How does a small protein grip a surface where greasy side chains lie close to amides and positive charges? The target here, a DUF3892 domain-containing protein from Bacillus, posed that problem. Its site combined strands bearing methionine and isoleucine, a helix bearing arginine and lysine, and loops with aromatic rings. Covering nonpolar surface generally pays, but every polar group stripped of water needs a new partner.

The target sequence was: MEVEYLVGVQKNAFGEIMNFQTSSGRIISYRKAVQEIEDGLLSGYDLIPSHQSLPRIHAINMDNGLMNELPPF

The starting design, an 83-residue minibinder, was: SKESAIRIFLKKLRDAIAKQLQRQGIDVDKAKNLIIDLALNVVKDMQKDYPIMGLSEVPLLDENGKPVPVSFKDIIKIAEEKL

Modelled complex:
């Protein structure tokens, strides 16, 4: 089974990410993406602690690493 | 309106799912129930995020591009409709 990456985002009205699309085309929630990074199914990401309950996802191989810049769906 | 914001969100979600199933060789015209079920699972997973994030409503854009706060209860109710 191939390791995947995140290729797209679905945002709410205020630009906050609700869902991701993976390289295989699956659509997963933000929390599921965090779980898959922790489980090693999504590679190339750091989880950065935040004062909110869910960590921020940061792409190691992107210039700024921000998920907000992925193509929207 | 609230209903239109939900239906726009669900249409985008279902269309993304349908496109990926089609790329996998699935006849999406015969897979409407699967698409509905997969979209519902995504919404239910989103609902699990909201108590952890301290949020109670989802701000979605309606047909005019205006933010409308909607509950997950209402999103799920519409997502379960069969058409």
């Amino acid at each position: 089974m191939e390791v995947e990456y995140l290729v797209g985002v679905q945002k709410n009205a205020f630009g906050e990410i609700m869902n991701f699309q993976t390289s295989s085309g699956r659509i997963i929630s933000y929390r599921k993406a965090v779980q898959e990074i922790e489980d090693g199914l999504l590679s190339g990401y750091d989880l950065i602690p935040s004062h909110q309950s869910l960590p921020r996802i940061h792409a190691i191989n992107m210039d700024n690493g921000l998920m907000n810049e992925l193509p929207p769906f | 309106s609230k209903e239109s914001a939900i239906r726009i969100f669900l249409k985008k979600l279902r269309d993304a799912i349908a496109k990926q199933l089609q790329r996998q060789g699935i006849d999406v015209d015969k897979a409407k129930n699967l698409i509905i079920d997969l979209a519902l699972n995504v919404v239910k997973d989103m609902q699990k995020d909201y108590p952890i994030m301290g949020l109670s409503e989802v701000p979605l854009l309606d047909e005019n591009g205006k933010p409308v706060p909607v509950s997950f209860k209402d999103i799920i109710k519409i997502a379960e409709e069969k058409l």

Calculation, not experiment, lay behind every structure and every effect on binding described here.

In the starting model, the binder's first helix laid F9 against target Q10 and M18, and L13 against target I27. Its second helix brought V42 and M46 to the same strands and D49 to the target helix, while two binder strands met the target loop from N12 to F14. Each mutant was made from the best design so far, called the template. Residues belong to the binder unless labeled as the target's.

The predicted affinity of the F9E, D45I, L61F mutant sank far below the template's. No reliable bound structure emerged, so only the old contacts offered clues. D45 had grazed target S29, and L61, on the first strand, had rested on target A13. Replacing the F9 ring with a charge beside target M18 was a plausible cost, though the edits were not tested separately.

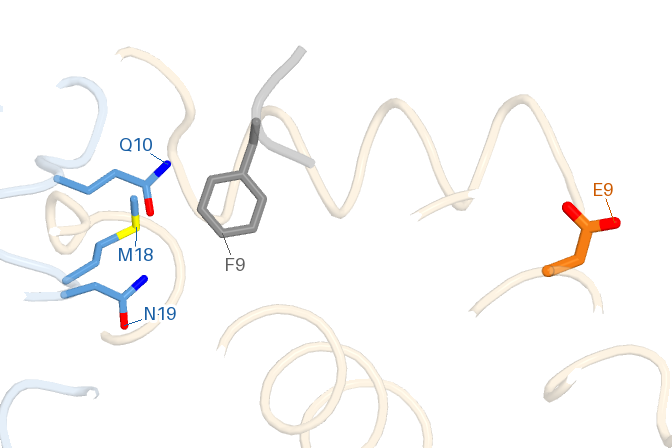
F9E is laid onto the template's pose near target Q10, M18 and N19, with the old side chain gray, the new one orange and target residues blue. Here and below, any dashes link polar atoms that lie close in one sampled model; the description keeps to bonds found in a majority of the models.

In the calculations, F9I with L60A appeared to compromise binding severely, and the mutant could not be placed with confidence. Both F9 and the first strand's L60 had leaned on target M18. The replacements were still nonpolar, which suggested that covering this methionine took size and shape as well as greasiness.

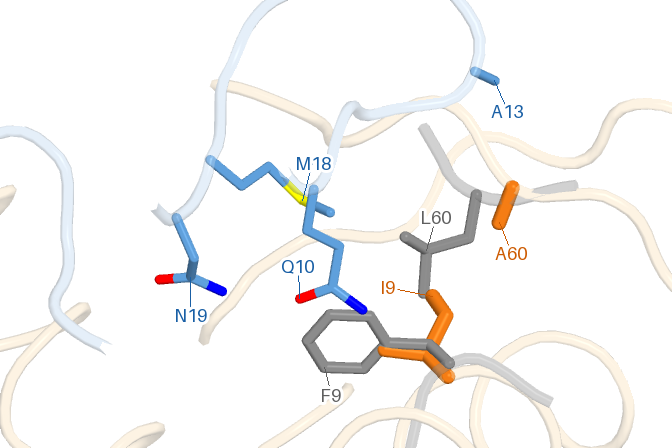
F9I and L60A are overlaid on the template's pose beside target Q10, A13, M18 and N19.

A31S with L38K was predicted to make binding stronger, and this mutant became the template. Both positions lay in the second helix, with no lasting target contact before or after. Elsewhere, D49 gained a salt bridge to target R31, while I52 lost its contact with that arginine and K48 moved against it despite their like charges. The salt bridge may have helped, but any influence of the edits was apparently indirect.

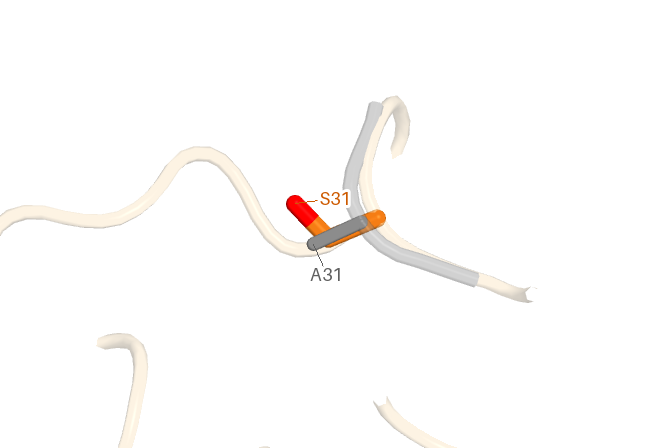
A31S is shown with no target residue near enough to draw.

With K48E and P69R, the modeled binder appeared to hold the target more tightly, and both edits were carried forward. On the second helix, K48 had placed a positive charge beside target R31, whereas E48 formed a salt bridge with it. Position 69, on the second strand, made no consistent contact either way, and K12 gained one with target F73. Turning repulsion into attraction was an appealing explanation, although K48E was not tested alone.

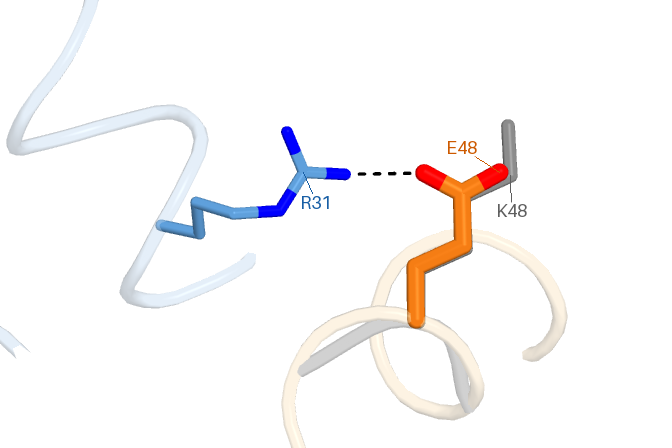
K48E is shown beside target R31.

R14L with K82L likely left complex formation unaffected in the model, so the template stayed. These positions, in the first and third helices, did not engage the target whether charged or nonpolar. K12 slipped off target F73 at no evident cost.

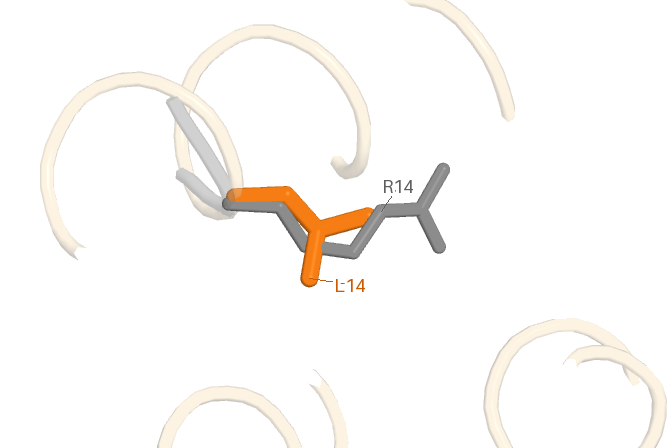
R14L is shown without target residues, none being close enough.

The R14L, P51K, K82L mutant outperformed the template in predicted binding and replaced it. Since the two leucines had been neutral by themselves, the comparison pointed to P51K, at least in their company. None of the three held a target contact, but neighboring Y50 gained a hydrogen bond to target N12, P67 regained target A13, and L13 eased away from target I27. Proline restricts the backbone, so removing it from the second helix may have let Y50 settle differently.

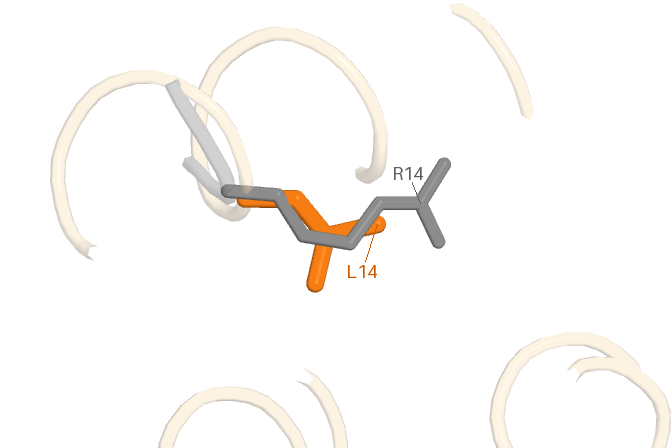
R14L is shown in this triple mutant, with no target residue in drawing range.

The computed affinity of the E48Y, D49Q mutant fell far below the template's. D49 had hydrogen-bonded to target S29 and the backbone of target Y30 and R31, besides forming a salt bridge with that arginine. Q49 kept the backbone bonds but lost the serine bond and the salt bridge. Y48 lay against target R31, which E48 by then only brushed, and Y50 lost its bond to target N12. Removing both negative charges near the arginine probably outweighed the new packing.

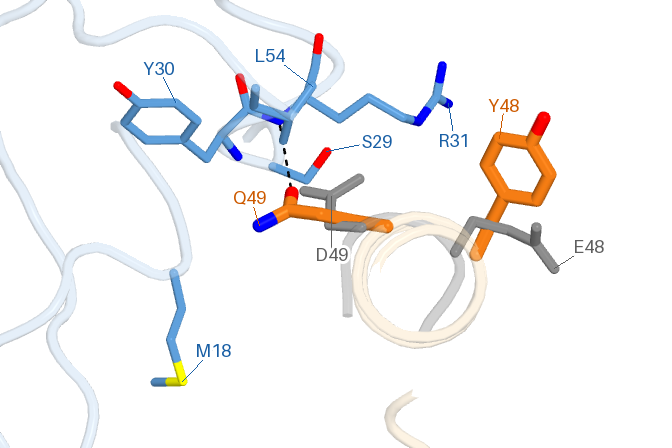
D49Q and E48Y are shown with target M18, S29, Y30, R31 and L54.

According to the calculations, K38L, E48K and R69P together appeared neutral, and the template was retained. This mutant undid three previously accepted edits. Position 48 only skimmed target R31 with either charge, position 38 stayed out of contact, and position 69 lost a faint touch on target F14. The E48 salt bridge had already faded in this template, which may explain why reversing the charge cost so little.

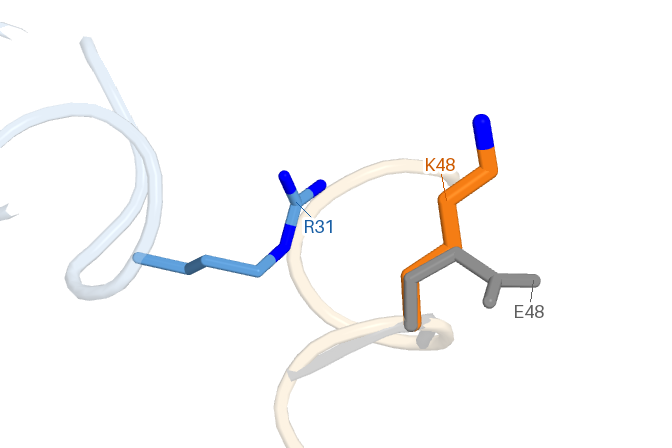
E48K is shown next to target R31.

D45T, D49V and L61M were predicted to make binding much weaker, and no trustworthy complex emerged. In the template, D45 had rested against target K32 and L61 against target A13. Valine's side chain could supply neither the hydrogen bonds nor the charge of D49, making that edit the leading suspect, though not a proven one.

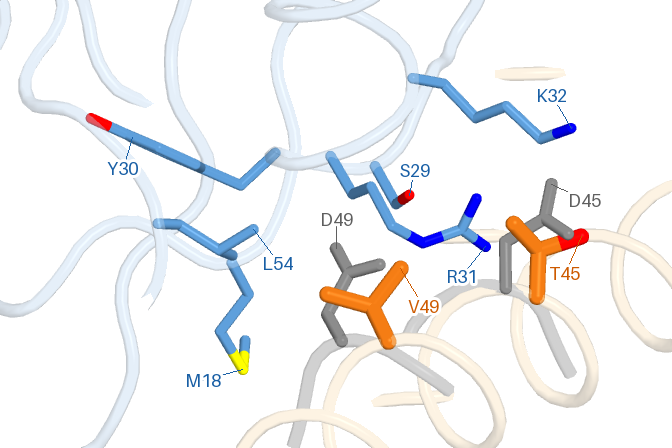
D49V and D45T are laid onto the template's pose among target M18, S29, Y30, R31, K32 and L54.

With V42S, D45N and D49A, the modeled binder appeared to bind far less tightly, and its placement was uncertain. Serine offered less nonpolar surface where V42 had met target I27, asparagine removed a charge near target K32, and alanine had none of the polar reach of D49. Any of these second-helix losses could have contributed.

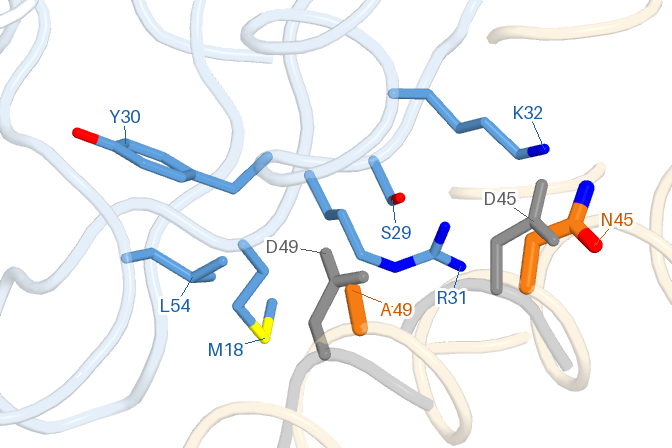
D49A and D45N are overlaid on the template's pose with target M18, S29, Y30, R31, K32 and L54.

Q47R with L61F likely made no difference to predicted complex formation, and neither was kept. Position 47, on the second helix, stayed clear of the target, and F61 sat on target A13 as leucine had, although P67 lost target F14. This tolerance suggested that L61F had not been the main problem in the first mutant, albeit on a different template.

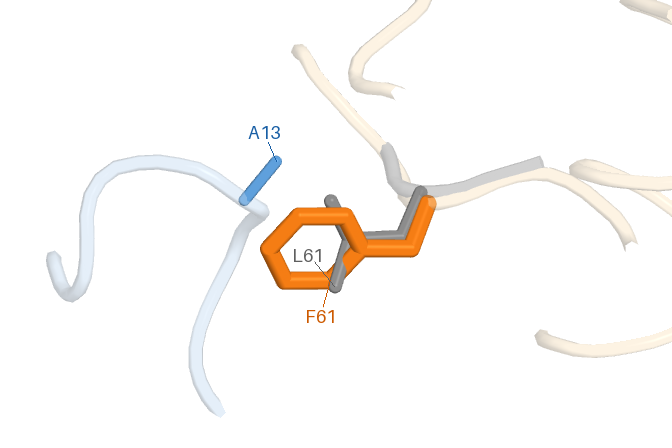
L61F is shown beside target A13.

The K12L, R69Q mutant matched the template in computed binding and was set aside. Before and after, position 12 on the first helix just grazed target Q10, and position 69 just grazed target F14. Such glancing contacts seemed indifferent to the loss of positive charge.

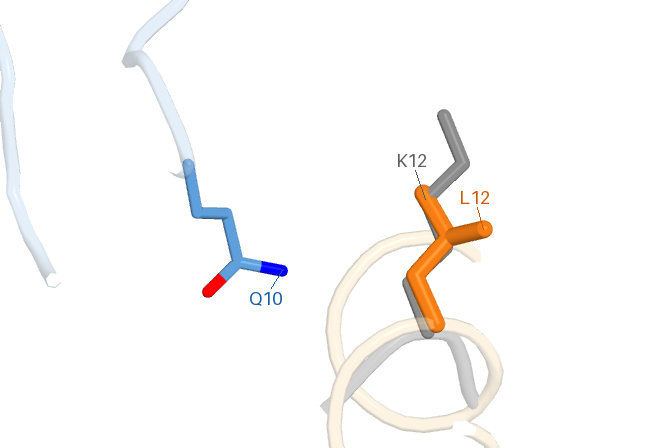
K12L is shown near target Q10.

The predicted affinity of the L13D, M46Y mutant dropped far below the template's. D13 made a hydrogen bond to target Q10, where leucine had lightly touched both that residue and target I27. Y46 kept methionine's contact with target M18 but lost target N19, and P67 came away from target A13 and F14. A charge near nonpolar surface, a rigid ring replacing a flexible chain, or both may have cost more than the new bond repaid.

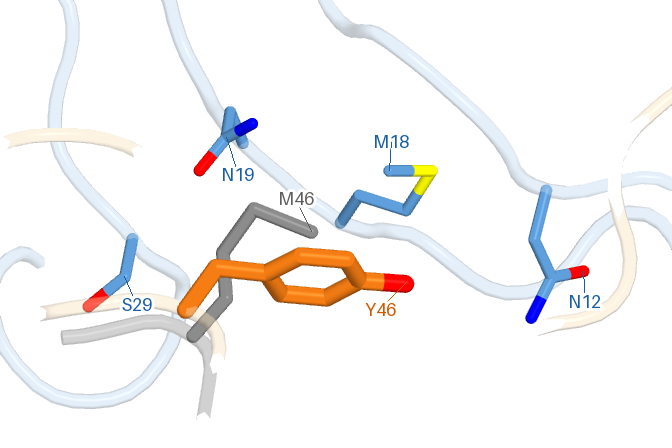
M46Y is shown with target N12, M18, N19 and S29.

In the model, L13Y with I52E appeared to compromise binding badly. Yet Y13 spread over target Q10, N19, I27 and F73, hydrogen-bonding to the asparagine. On the second helix, E52 traded isoleucine's contact with target L54 for a salt bridge to target R31. Meanwhile F9 lost target Q10, and P67 lost target A13. The contacts did not readily explain so large a fall, though stripping water from the new polar groups may have been costly.

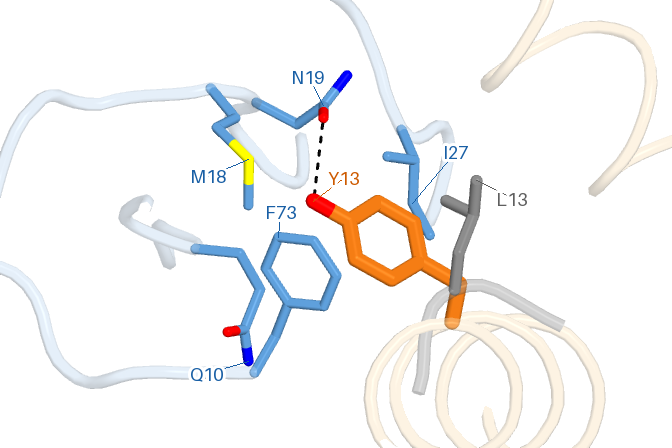
L13Y is shown among target Q10, M18, N19, I27 and F73.

K12H with P67D was predicted to leave binding much the same, so the template stood. H12 reached target F73, and D67, on the second strand, lay against target A13 and F14 just as proline had. Other contacts appeared, including a hydrogen bond from the F9 backbone to target Q10, without evident benefit.

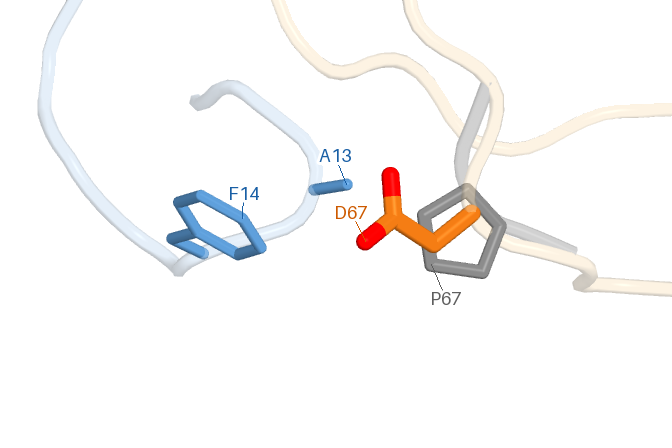
P67D is shown beside target A13 and F14.

With L61K and R69V, the modeled binder appeared to bind about as tightly, and the template again stayed. K61 still rested on target A13, presumably using the hydrocarbon stretch of its side chain as a stand-in for leucine. V69 gave up only a marginal contact with target F14.

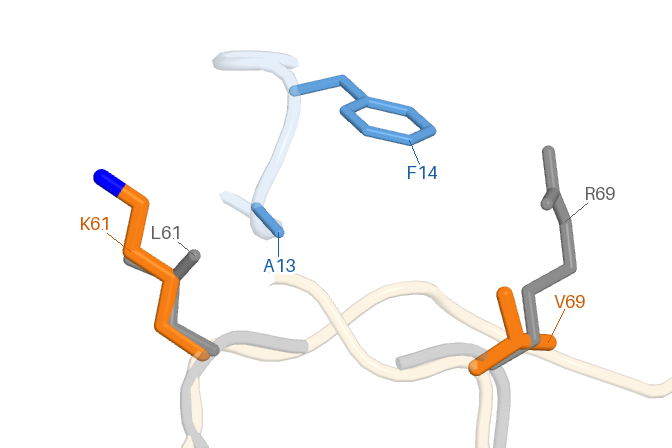
L61K and R69V are shown with target A13 and F14.

The best design was therefore the sixth mutant, which had accumulated R14L, A31S, L38K, K48E, P51K, P69R and K82L. Its predicted binding was far better than the starting design's, and its interface was modeled with confidence.

Its sequence was: SKESAIRIFLKKLLDAIAKQLQRQGIDVDKSKNLIIDKALNVVKDMQEDYKIMGLSEVPLLDENGKPVRVSFKDIIKIAEELL

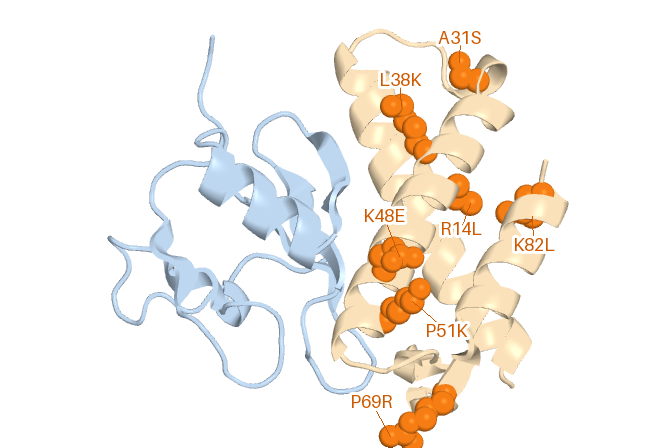
The whole final complex is shown with the target pale blue, the binder pale orange and side chains that differ from the start as orange spheres.

The predictions favored a binder that covered the target's strands with nonpolar side chains: F9, M46 and L60 around target M18, and A16 and V42 on target I27. At the target helix they favored aspartate at position 49, combining hydrogen bonds with a salt bridge to target R31, alongside a nonpolar I52 on target L54. Y50 and the P59 backbone hydrogen-bonded to the target loop, where positions 61 and 67 accepted quite different side chains.

The changes to avoid, on these predictions, were removing the D49 carboxylate, shrinking or charging the side chains around target M18, and putting polar groups at position 13, although each was tested only alongside other edits. The gains came from outside the central contacts, most clearly from replacing the helix proline at position 51, with the anchoring side chains left intact.